Supplementary Note: Sequential Mutations in a Minibinder Designed Against a Thermococcaceae HMA Domain-Containing Protein

The target was an HMA domain-containing protein from Thermococcaceae.

Target sequence: MVKAVLRIPNMSCQHCVMRIKKAIESVGAKGEVSLEKKTAVVEFEPEKVSLDDIINAIKRYGYEVEIGGEGC

Starting binder sequence: PELRIRIRQMIEIIEHIIRAIENGRRVNRRNVRRQYRRYKRYVRRVRRRNREGGEEARKAEELLDKLEDLLEALEEEEEA

This is the structural model for those sequences.
């Protein structure tokens, strides 16, 4: 599996965390969402689901998404 | 620095797909071709701009060429 870090600057509450995690899982990926960092670390198999699919799923819930680097 | 991070992410993704194909794993060919086209377009743009990610962009392009060859081989096997 491949890991990617996504920044989600308009994530504001724990309900956002649950919705974003659900969006990631809906396309067949796994996600660890951090409200404090406003990030999601996604794990996926790129031969089956693209990073763009994950990003678009999150955007459908009304969130802004940016590809981030290694967080710190 | 952000450009290098995006290219490194692309390289990891492409290498994983190549390994999956070489190991005979089932792949979503339509999705993989869509990813290929996007990454190829991005890498070409980076190389035209002569940015500091040039060596990594060259590596990414080499991997994309390998991926294209593998995809073509898979499509030919279906026809045979």
């Amino acid at each position: 599996m491949v890991k990617a870090v996504l920044r989600i600057p308009n994530m504001s509450c724990q309900h956002c965390v649950m919705r974003i995690k659900k969006a990631i899982e809906s396309v067949g990926a796994k996600g660890e969402v951090s409200l404090e960092k406003k990030t999601a670390v996604v794990e996926f198999e790129p031969e089956k689901v693209s990073l763009d699919d994950i990003i678009n799923a999150i955007k459908r819930y009304g969130y802004e998404v940016e590809i981030g680097g290694e967080g710190c | 620095p952000e450009l290098r991070i995006r290219i490194r992410q692309m390289i990891e993704i492409i290498e994983h797909i190549i390994r999956a194909i070489e190991n005979g794993r089932r792949v979503n060919r339509r999705n993989v071709r869509r990813q290929y086209r996007r990454y190829k377009r991005y890498v070409r743009r980076v190389r035209r701009r002569n940015r500091e990610g040039g060596e990594e962009a060259r590596k990414a392009e080499e991997l994309l060429d390998k991926l294209e060859d593998l995809l073509e081989a898979l499509e030919e096997e279906e026809e045979a």

All structures and outcomes below were computed, not measured; they describe how good each interface was predicted to be, and no experiment stands behind them.

1. The first candidate carried the single mutation N31V, and the calculation favored it over the starting design. Binder position 31 lies in helix 2. N31 had made a hydrogen bond to target D53; V31 gave that up and rested instead against target K48, V49 and S50. Elsewhere, binder I13 lost its contact with target F44, and binder R25 lost a salt bridge with target E47. The gain probably reflects a nonpolar side chain suiting a surface that includes V49 better than a polar one did. N31V was carried forward as the running best.

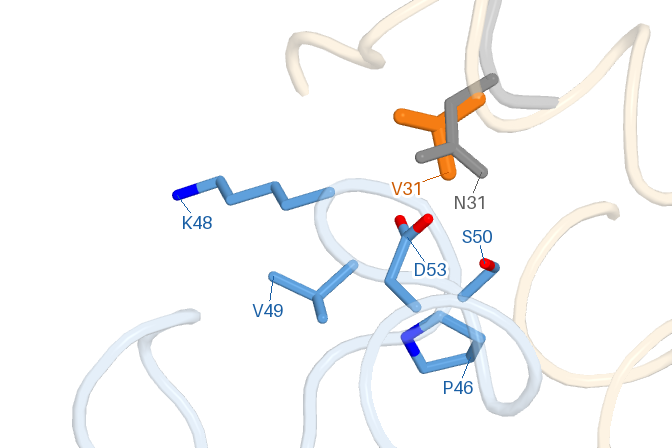
Close-up of N31V with target residues P46, K48, V49, S50 and D53; the old side chain is gray, the new one orange and the target's residues blue. Throughout, dashed lines are the polar contacts of just the one model drawn; only those that persist from model to model count as bonds in the text.

2. H16N, tested alone, was predicted to bind about as well as the running best, which therefore stayed in place. H16 sits in helix 1, where it touched target M1, V2 and P46 and made hydrogen bonds to the M1 backbone and to E47. N16 kept the hydrogen bond to the M1 backbone and the contacts with V2 and P46, but lost the one to E47. Binder R34 gained a hydrogen bond to target S50. Asparagine is smaller than histidine but still polar, which may be why the exchange cost so little.

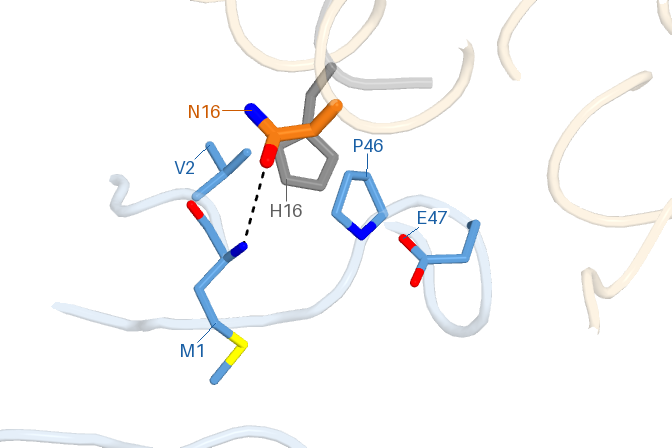
Close-up of H16N with target residues M1, V2, P46 and E47.

3. The candidate combining H16M/V27E/R34M was strongly disfavored by the calculation, and the running best was kept. In the running best, H16 made the contacts described above, V27 in the loop after helix 1 lay against target E47, and R34 in helix 2 formed a salt bridge with target D53. The model did not place this candidate reliably on the target, so its new contacts cannot be described. One likely contributor is charge: E27 would bring a negative side chain toward the negative E47. The three mutations were not separated, so none can be held solely responsible.

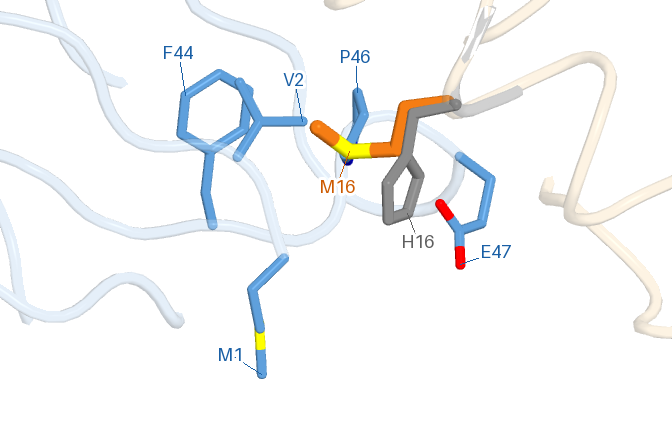
Close-up of H16M, laid onto the earlier design's pose, with target residues M1, V2, F44, P46 and E47.

4. I13L/R38N was a much poorer predicted binder than the running best and was not carried forward. I13, in helix 1, had rested against target P46; L13 reached V2, F44, P46 and L51. R38, in helix 2, had both touched target D52 and formed a salt bridge with it, whereas N38 kept only a hydrogen bond. Binder R6 gained a contact with target I67, while binder Q9 lost its hydrogen bond to the K3 backbone. The contacts do not explain so large a drop, since L13 touched more of the target than I13 had, and the two mutations cannot be told apart.

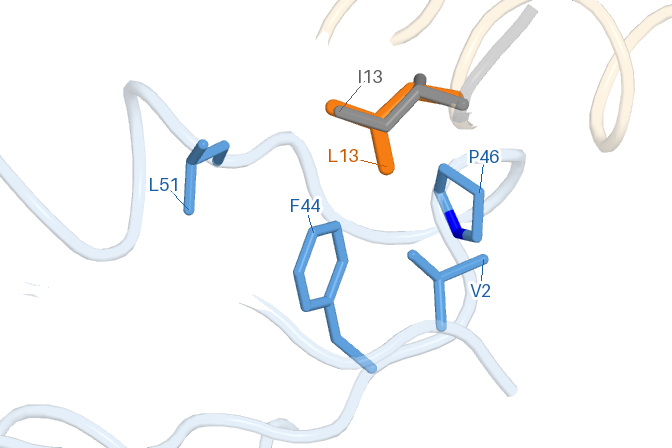
Close-up of I13L with target residues V2, F44, P46 and L51.

5. With I13V as its only mutation, the next candidate was disfavored by the calculation, and the running best did not change. V13 still lay against target P46, just as I13 had, so the listed contact was the same before and after. Valine is smaller than isoleucine, and the poorer prediction may reflect a less complete fill beside P46. Because the mutation was tested alone, the effect can be assigned to this position.

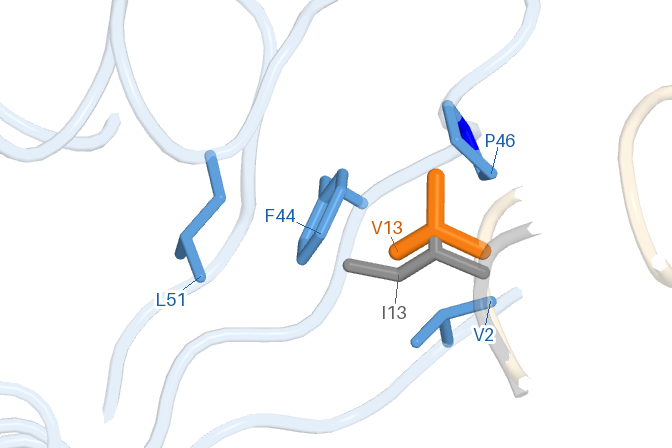
Close-up of I13V with target residues V2, F44, P46 and L51.

6. For V27K/R34L/R38M the predicted effect was negative, and the running best was retained. K27 stayed against target E47, as V27 had. In helix 2, L34 had no lasting contact with the target where R34 had formed a salt bridge with D53, and M38 still touched D52 but without the salt bridge made by R38. Leucine carries no charge and cannot pair with D53, which probably contributed. How much each of the three mutations cost is unknown.

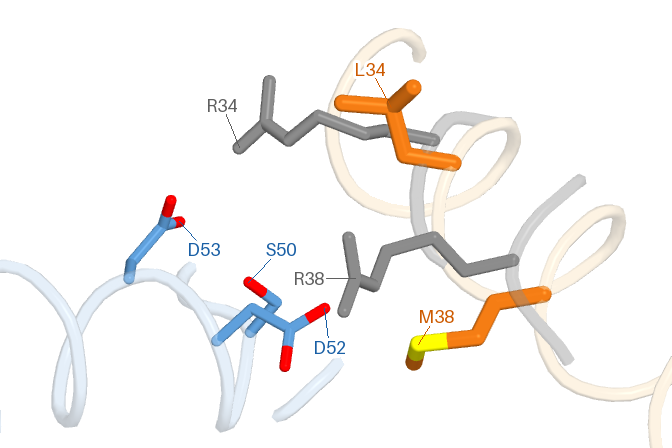
Close-up of R38M and R34L with target residues S50, D52 and D53.

7. Q9L/E12R came out level with the running best and did not replace it. Both positions are in helix 1. Q9 had made a hydrogen bond to the K3 backbone of the target and touched A4; L9 kept only the contact with A4. E12 had rested against target V2, while R12 made a hydrogen bond to the K3 backbone. Binder I5 gained a contact with target G69, and binder I13 gained one with F44. The lost and gained interactions may roughly have offset each other.

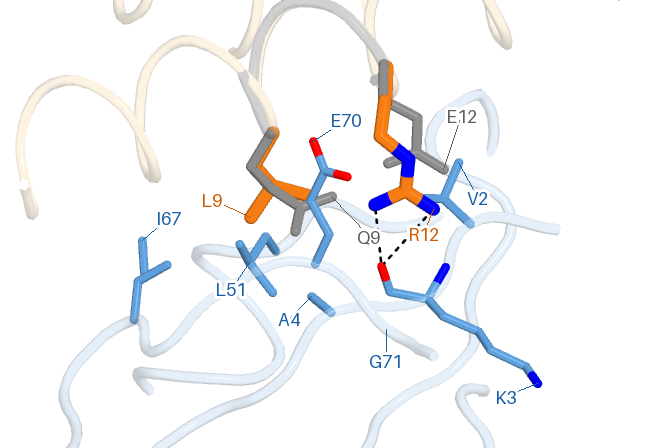
Close-up of Q9L and E12R with target residues V2, K3, A4, L51, I67, E70 and G71.

8. The pair E2K/R38Y was also predicted to be about equal to the running best, which stayed as it was. E2, near the start of helix 1, had only grazed target I67, and K2 had no lasting contact. Y38 lost both the touch and the salt bridge that R38 had made with target D52. Binder L3 gained a contact with target I55. The listed contacts do not show why losing the D52 salt bridge cost nothing overall, although they suggest that it was not indispensable here.

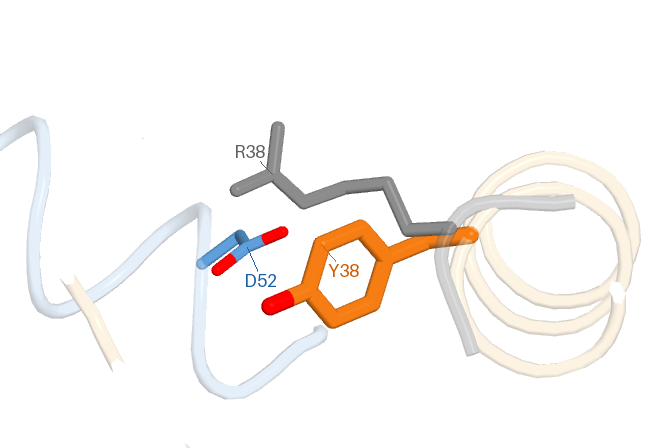
Close-up of R38Y with target residue D52.

9. H16V/A20H was a poorer predicted binder than the running best and was set aside. V16 kept contacts with target V2 and P46 but lost the contact with M1 and the hydrogen bonds to the M1 backbone and E47. One helical turn further on, H20 touched target E47, as A20 had, and added a hydrogen bond to it. Binder I13 gained F44, while binder I17 lost E47. Valine's side chain cannot form hydrogen bonds, which may be part of the cost, though the share due to A20H is unresolved.

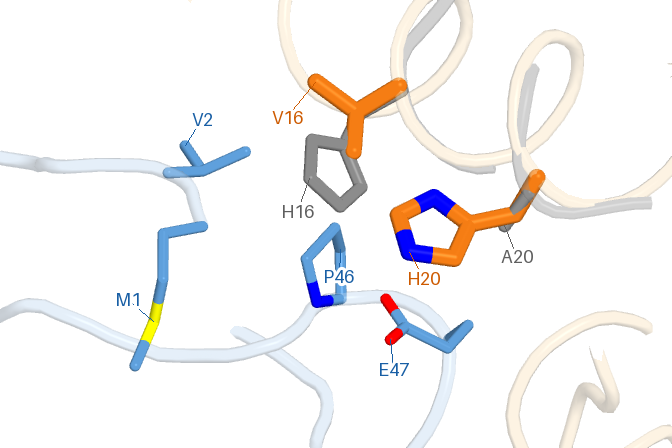
Close-up of H16V and A20H with target residues M1, V2, P46 and E47.

10. E2M/L3V/Q9L was favored by the calculation and became the running best. All three mutations are in helix 1. Neither M2 nor V3 had a lasting contact with the target; E2 had only grazed I67, and L3 had made no steady contact. L9 kept the contact with target A4 but not the hydrogen bond that Q9 had made to the K3 backbone. Binder I13 gained a contact with target F44. A nonpolar leucine beside A4 is a plausible source of benefit, but the three mutations arrived together and the credit cannot be divided.

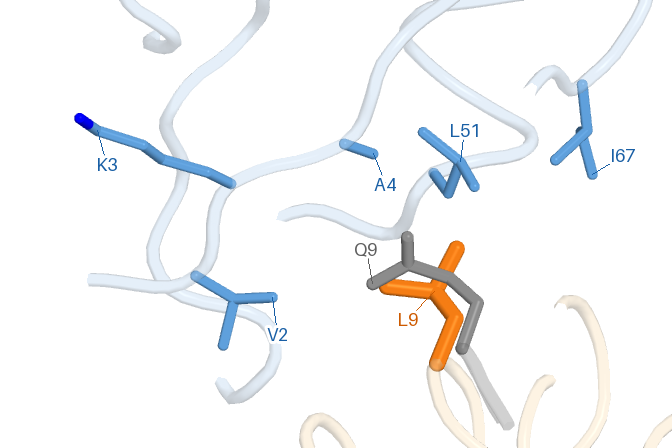
Close-up of Q9L with target residues V2, K3, A4, L51 and I67.

11. When I17V/Q35R was introduced, the result was a much poorer predicted binder, and the running best was unchanged. I17, in helix 1, had lain against target P46 and E47. Q35, in helix 2, had made a hydrogen bond to the P46 backbone and touched S50. No trustworthy placement was obtained for the candidate, so the fate of these contacts is unknown. Arginine is larger than glutamine and charged, and may have fitted poorly at position 35, but the smaller V17 could equally have contributed.

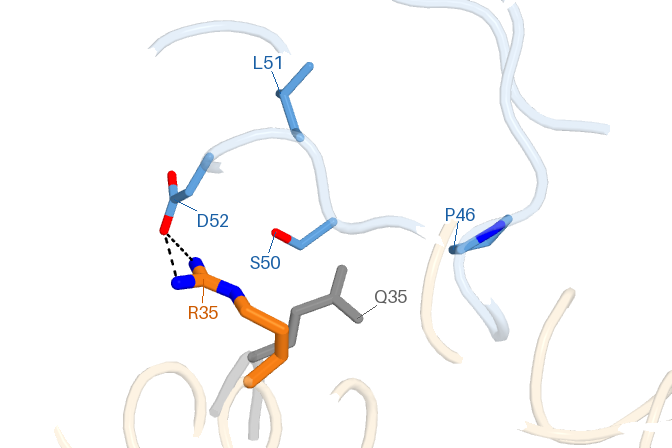
Close-up of Q35R with target residues P46, S50, L51 and D52.

12. I7L/E12V was a better predicted binder and replaced the running best. Both mutations are in helix 1. Position 7 had no steady contact with the target before or after. E12 had only brushed target V2 and K3, whereas V12 rested firmly against V2 and E70. Binder L9 also gained a contact with E70. A nonpolar side chain probably suits the surface beside V2 better than a charged glutamate, although I7L was not tested separately.

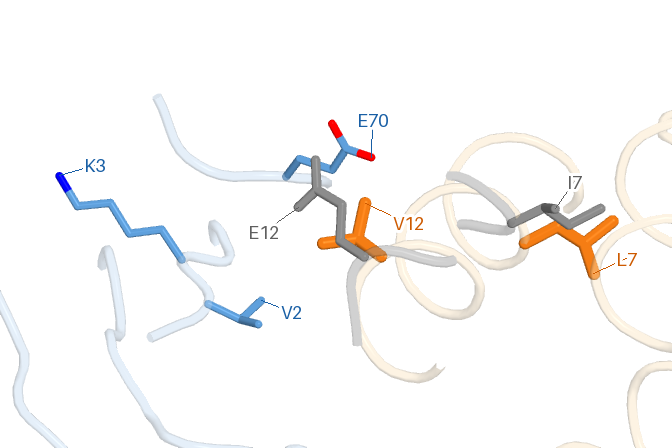
Close-up of E12V and I7L with target residues V2, K3 and E70.

13. R6A/L9I/I13H was strongly disfavored, leaving the running best in place. All three positions are in helix 1. R6 had only grazed target I67, L9 had touched A4 and E70, and I13 had lain against F44 and P46. The candidate's position on the target could not be predicted with confidence, so no new contacts can be given. Placing a polar histidine where isoleucine had met F44 and P46 is a likely contributor, but the other two mutations may also have mattered.

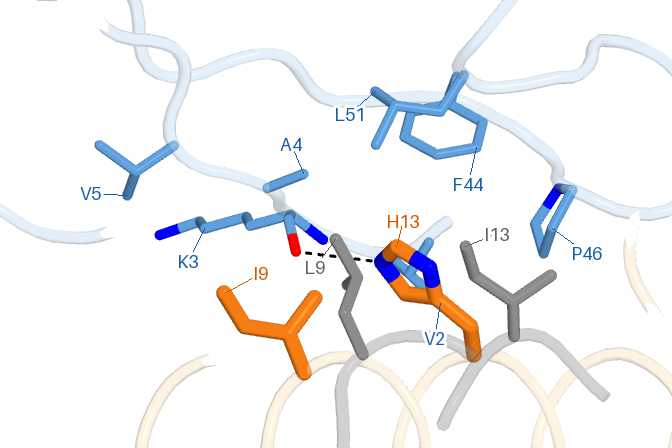
Close-up of I13H and L9I with target residues V2, K3, A4, V5, F44, P46 and L51.

14. For I17T/R25P/R34N the predicted effect was large and negative, and the running best was kept. In helix 1, T17 only skimmed target P46 and E47, where I17 had rested firmly. In the loop, P25 lost the slight touch that R25 had made with E47. In helix 2, N34 lost the salt bridge between R34 and D53. Binder V12 also lost E70, and binder Q35 lost S50. Threonine is smaller and more polar than isoleucine, which may explain the weakened contact at position 17; the full drop belongs to the three mutations jointly.

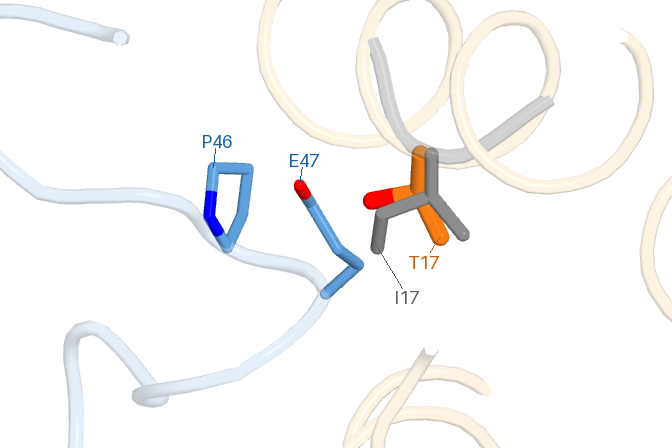
Close-up of I17T with target residues P46 and E47.

15. H16N/A57V was disfavored by the calculation, so the running best stood. H16 had touched target M1, V2 and P46 and made a hydrogen bond to E47; N16 retained only V2 and P46. Position 57, in helix 3, had no steady target contact with either residue. Binder L9 and V12 both lost E70, and binder I17 lost E47. N16 did not regain the hydrogen bond to the M1 backbone seen in the earlier H16N candidate, which may have mattered, but an indirect effect of A57V cannot be excluded.

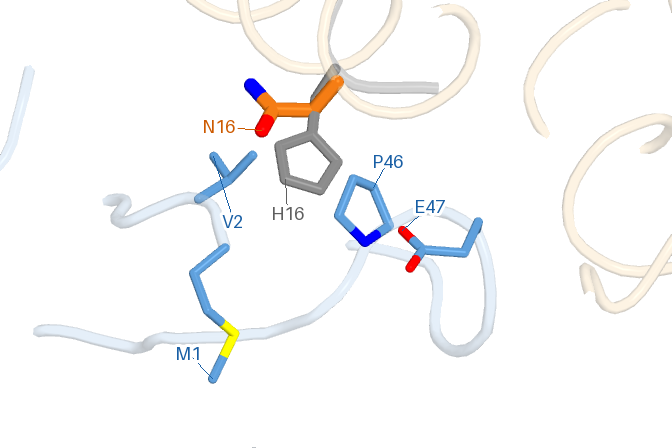
Close-up of H16N with target residues M1, V2, P46 and E47.

16. The single mutation V32S gave a poorer predicted binder and was not carried forward. V32, in helix 2, had rested against target E47, while S32 only grazed it. Serine is smaller and more polar than valine, so the loss probably reflects weaker nonpolar contact. With no other mutation present, the effect can be assigned to this position.

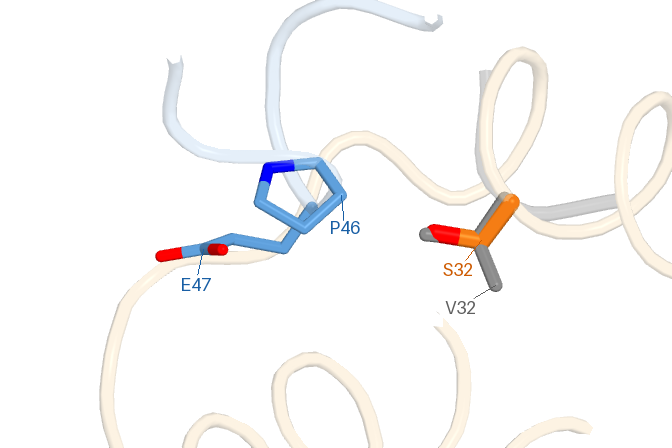
Close-up of V32S with target residues P46 and E47.

17. D69Y, in helix 3, left the prediction about where it was, and the running best remained. Neither D69 nor Y69 had a steady contact with the target. Even a change from a small acidic side chain to a large aromatic one had little predicted effect at this site, as might be expected away from the interface.

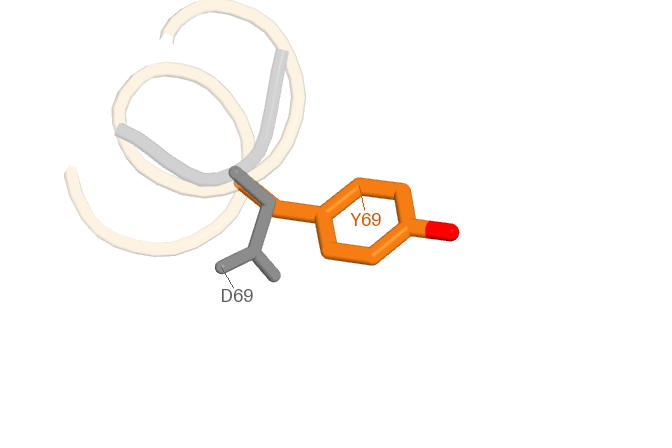
Close-up of D69Y, with no target residue close enough to be drawn.

18. H16N/I17L was predicted to be about equal to the running best and did not replace it. N16 kept V2 and P46 and made a hydrogen bond to the M1 backbone, but lost the one to E47. L17 lay against target P46 and E47, as I17 had. Binder I13 gained a contact with V2. Leucine and isoleucine are both nonpolar and similar in size, which fits the unchanged contacts at position 17.

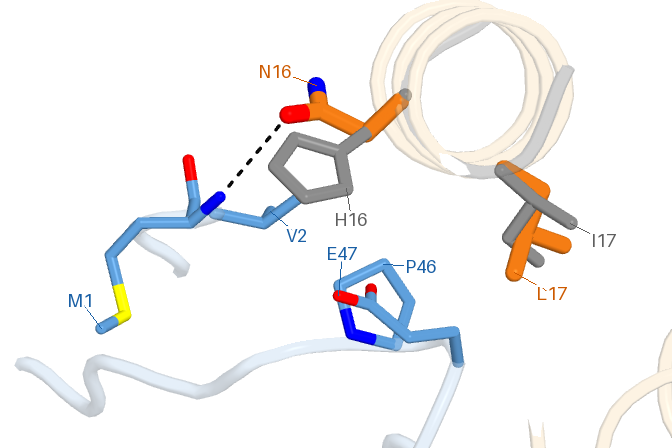
Close-up of H16N and I17L with target residues M1, V2, P46 and E47.

The overall best was therefore the candidate from paragraph 12, which combined N31V, E2M/L3V/Q9L and I7L/E12V and was a far better predicted binder than the starting design.

Final binder sequence: PMVRIRLRLMIVIIEHIIRAIENGRRVNRRVVRRQYRRYKRYVRRVRRRNREGGEEARKAEELLDKLEDLLEALEEEEEA

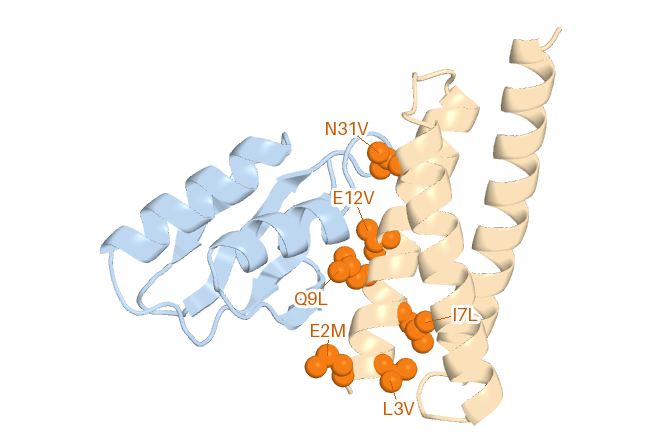
The whole final complex, with the target pale blue, the binder pale orange and the side chains that differ from the start shown as orange spheres.

Taken together, the predictions favor a binder that sets a largely nonpolar face of helix 1 against target V2, A4, F44 and P46, and uses helix 2 to cover the stretch from E47 to D53. At position 13 they favor isoleucine: valine alone was worse, and leucine and histidine appeared only in candidates that did much worse. Position 17 appears to need a large nonpolar side chain, since leucine was tolerated, while valine and threonine occurred in failing combinations. Leucine at 9 and valine at 12 belong to the best design, though neither was tested alone. Position 16 favors a polar side chain able to form hydrogen bonds; histidine was the safest choice, and asparagine was acceptable in two of three candidates.

In helix 2, valine is favored at both 31 and 32, each supported by a single mutation. Glutamine at 35 and arginine at 34 are best kept, the latter to pair with D53, although their replacements were always tested in company. Arginine at 38 can pair with D52, but tyrosine was tolerated there, so that salt bridge looks useful rather than essential. The predictions advise against trimming or adding polarity to the nonpolar contacts at 13, 17 and 32, and, more tentatively, against placing negative charge at 27 near E47.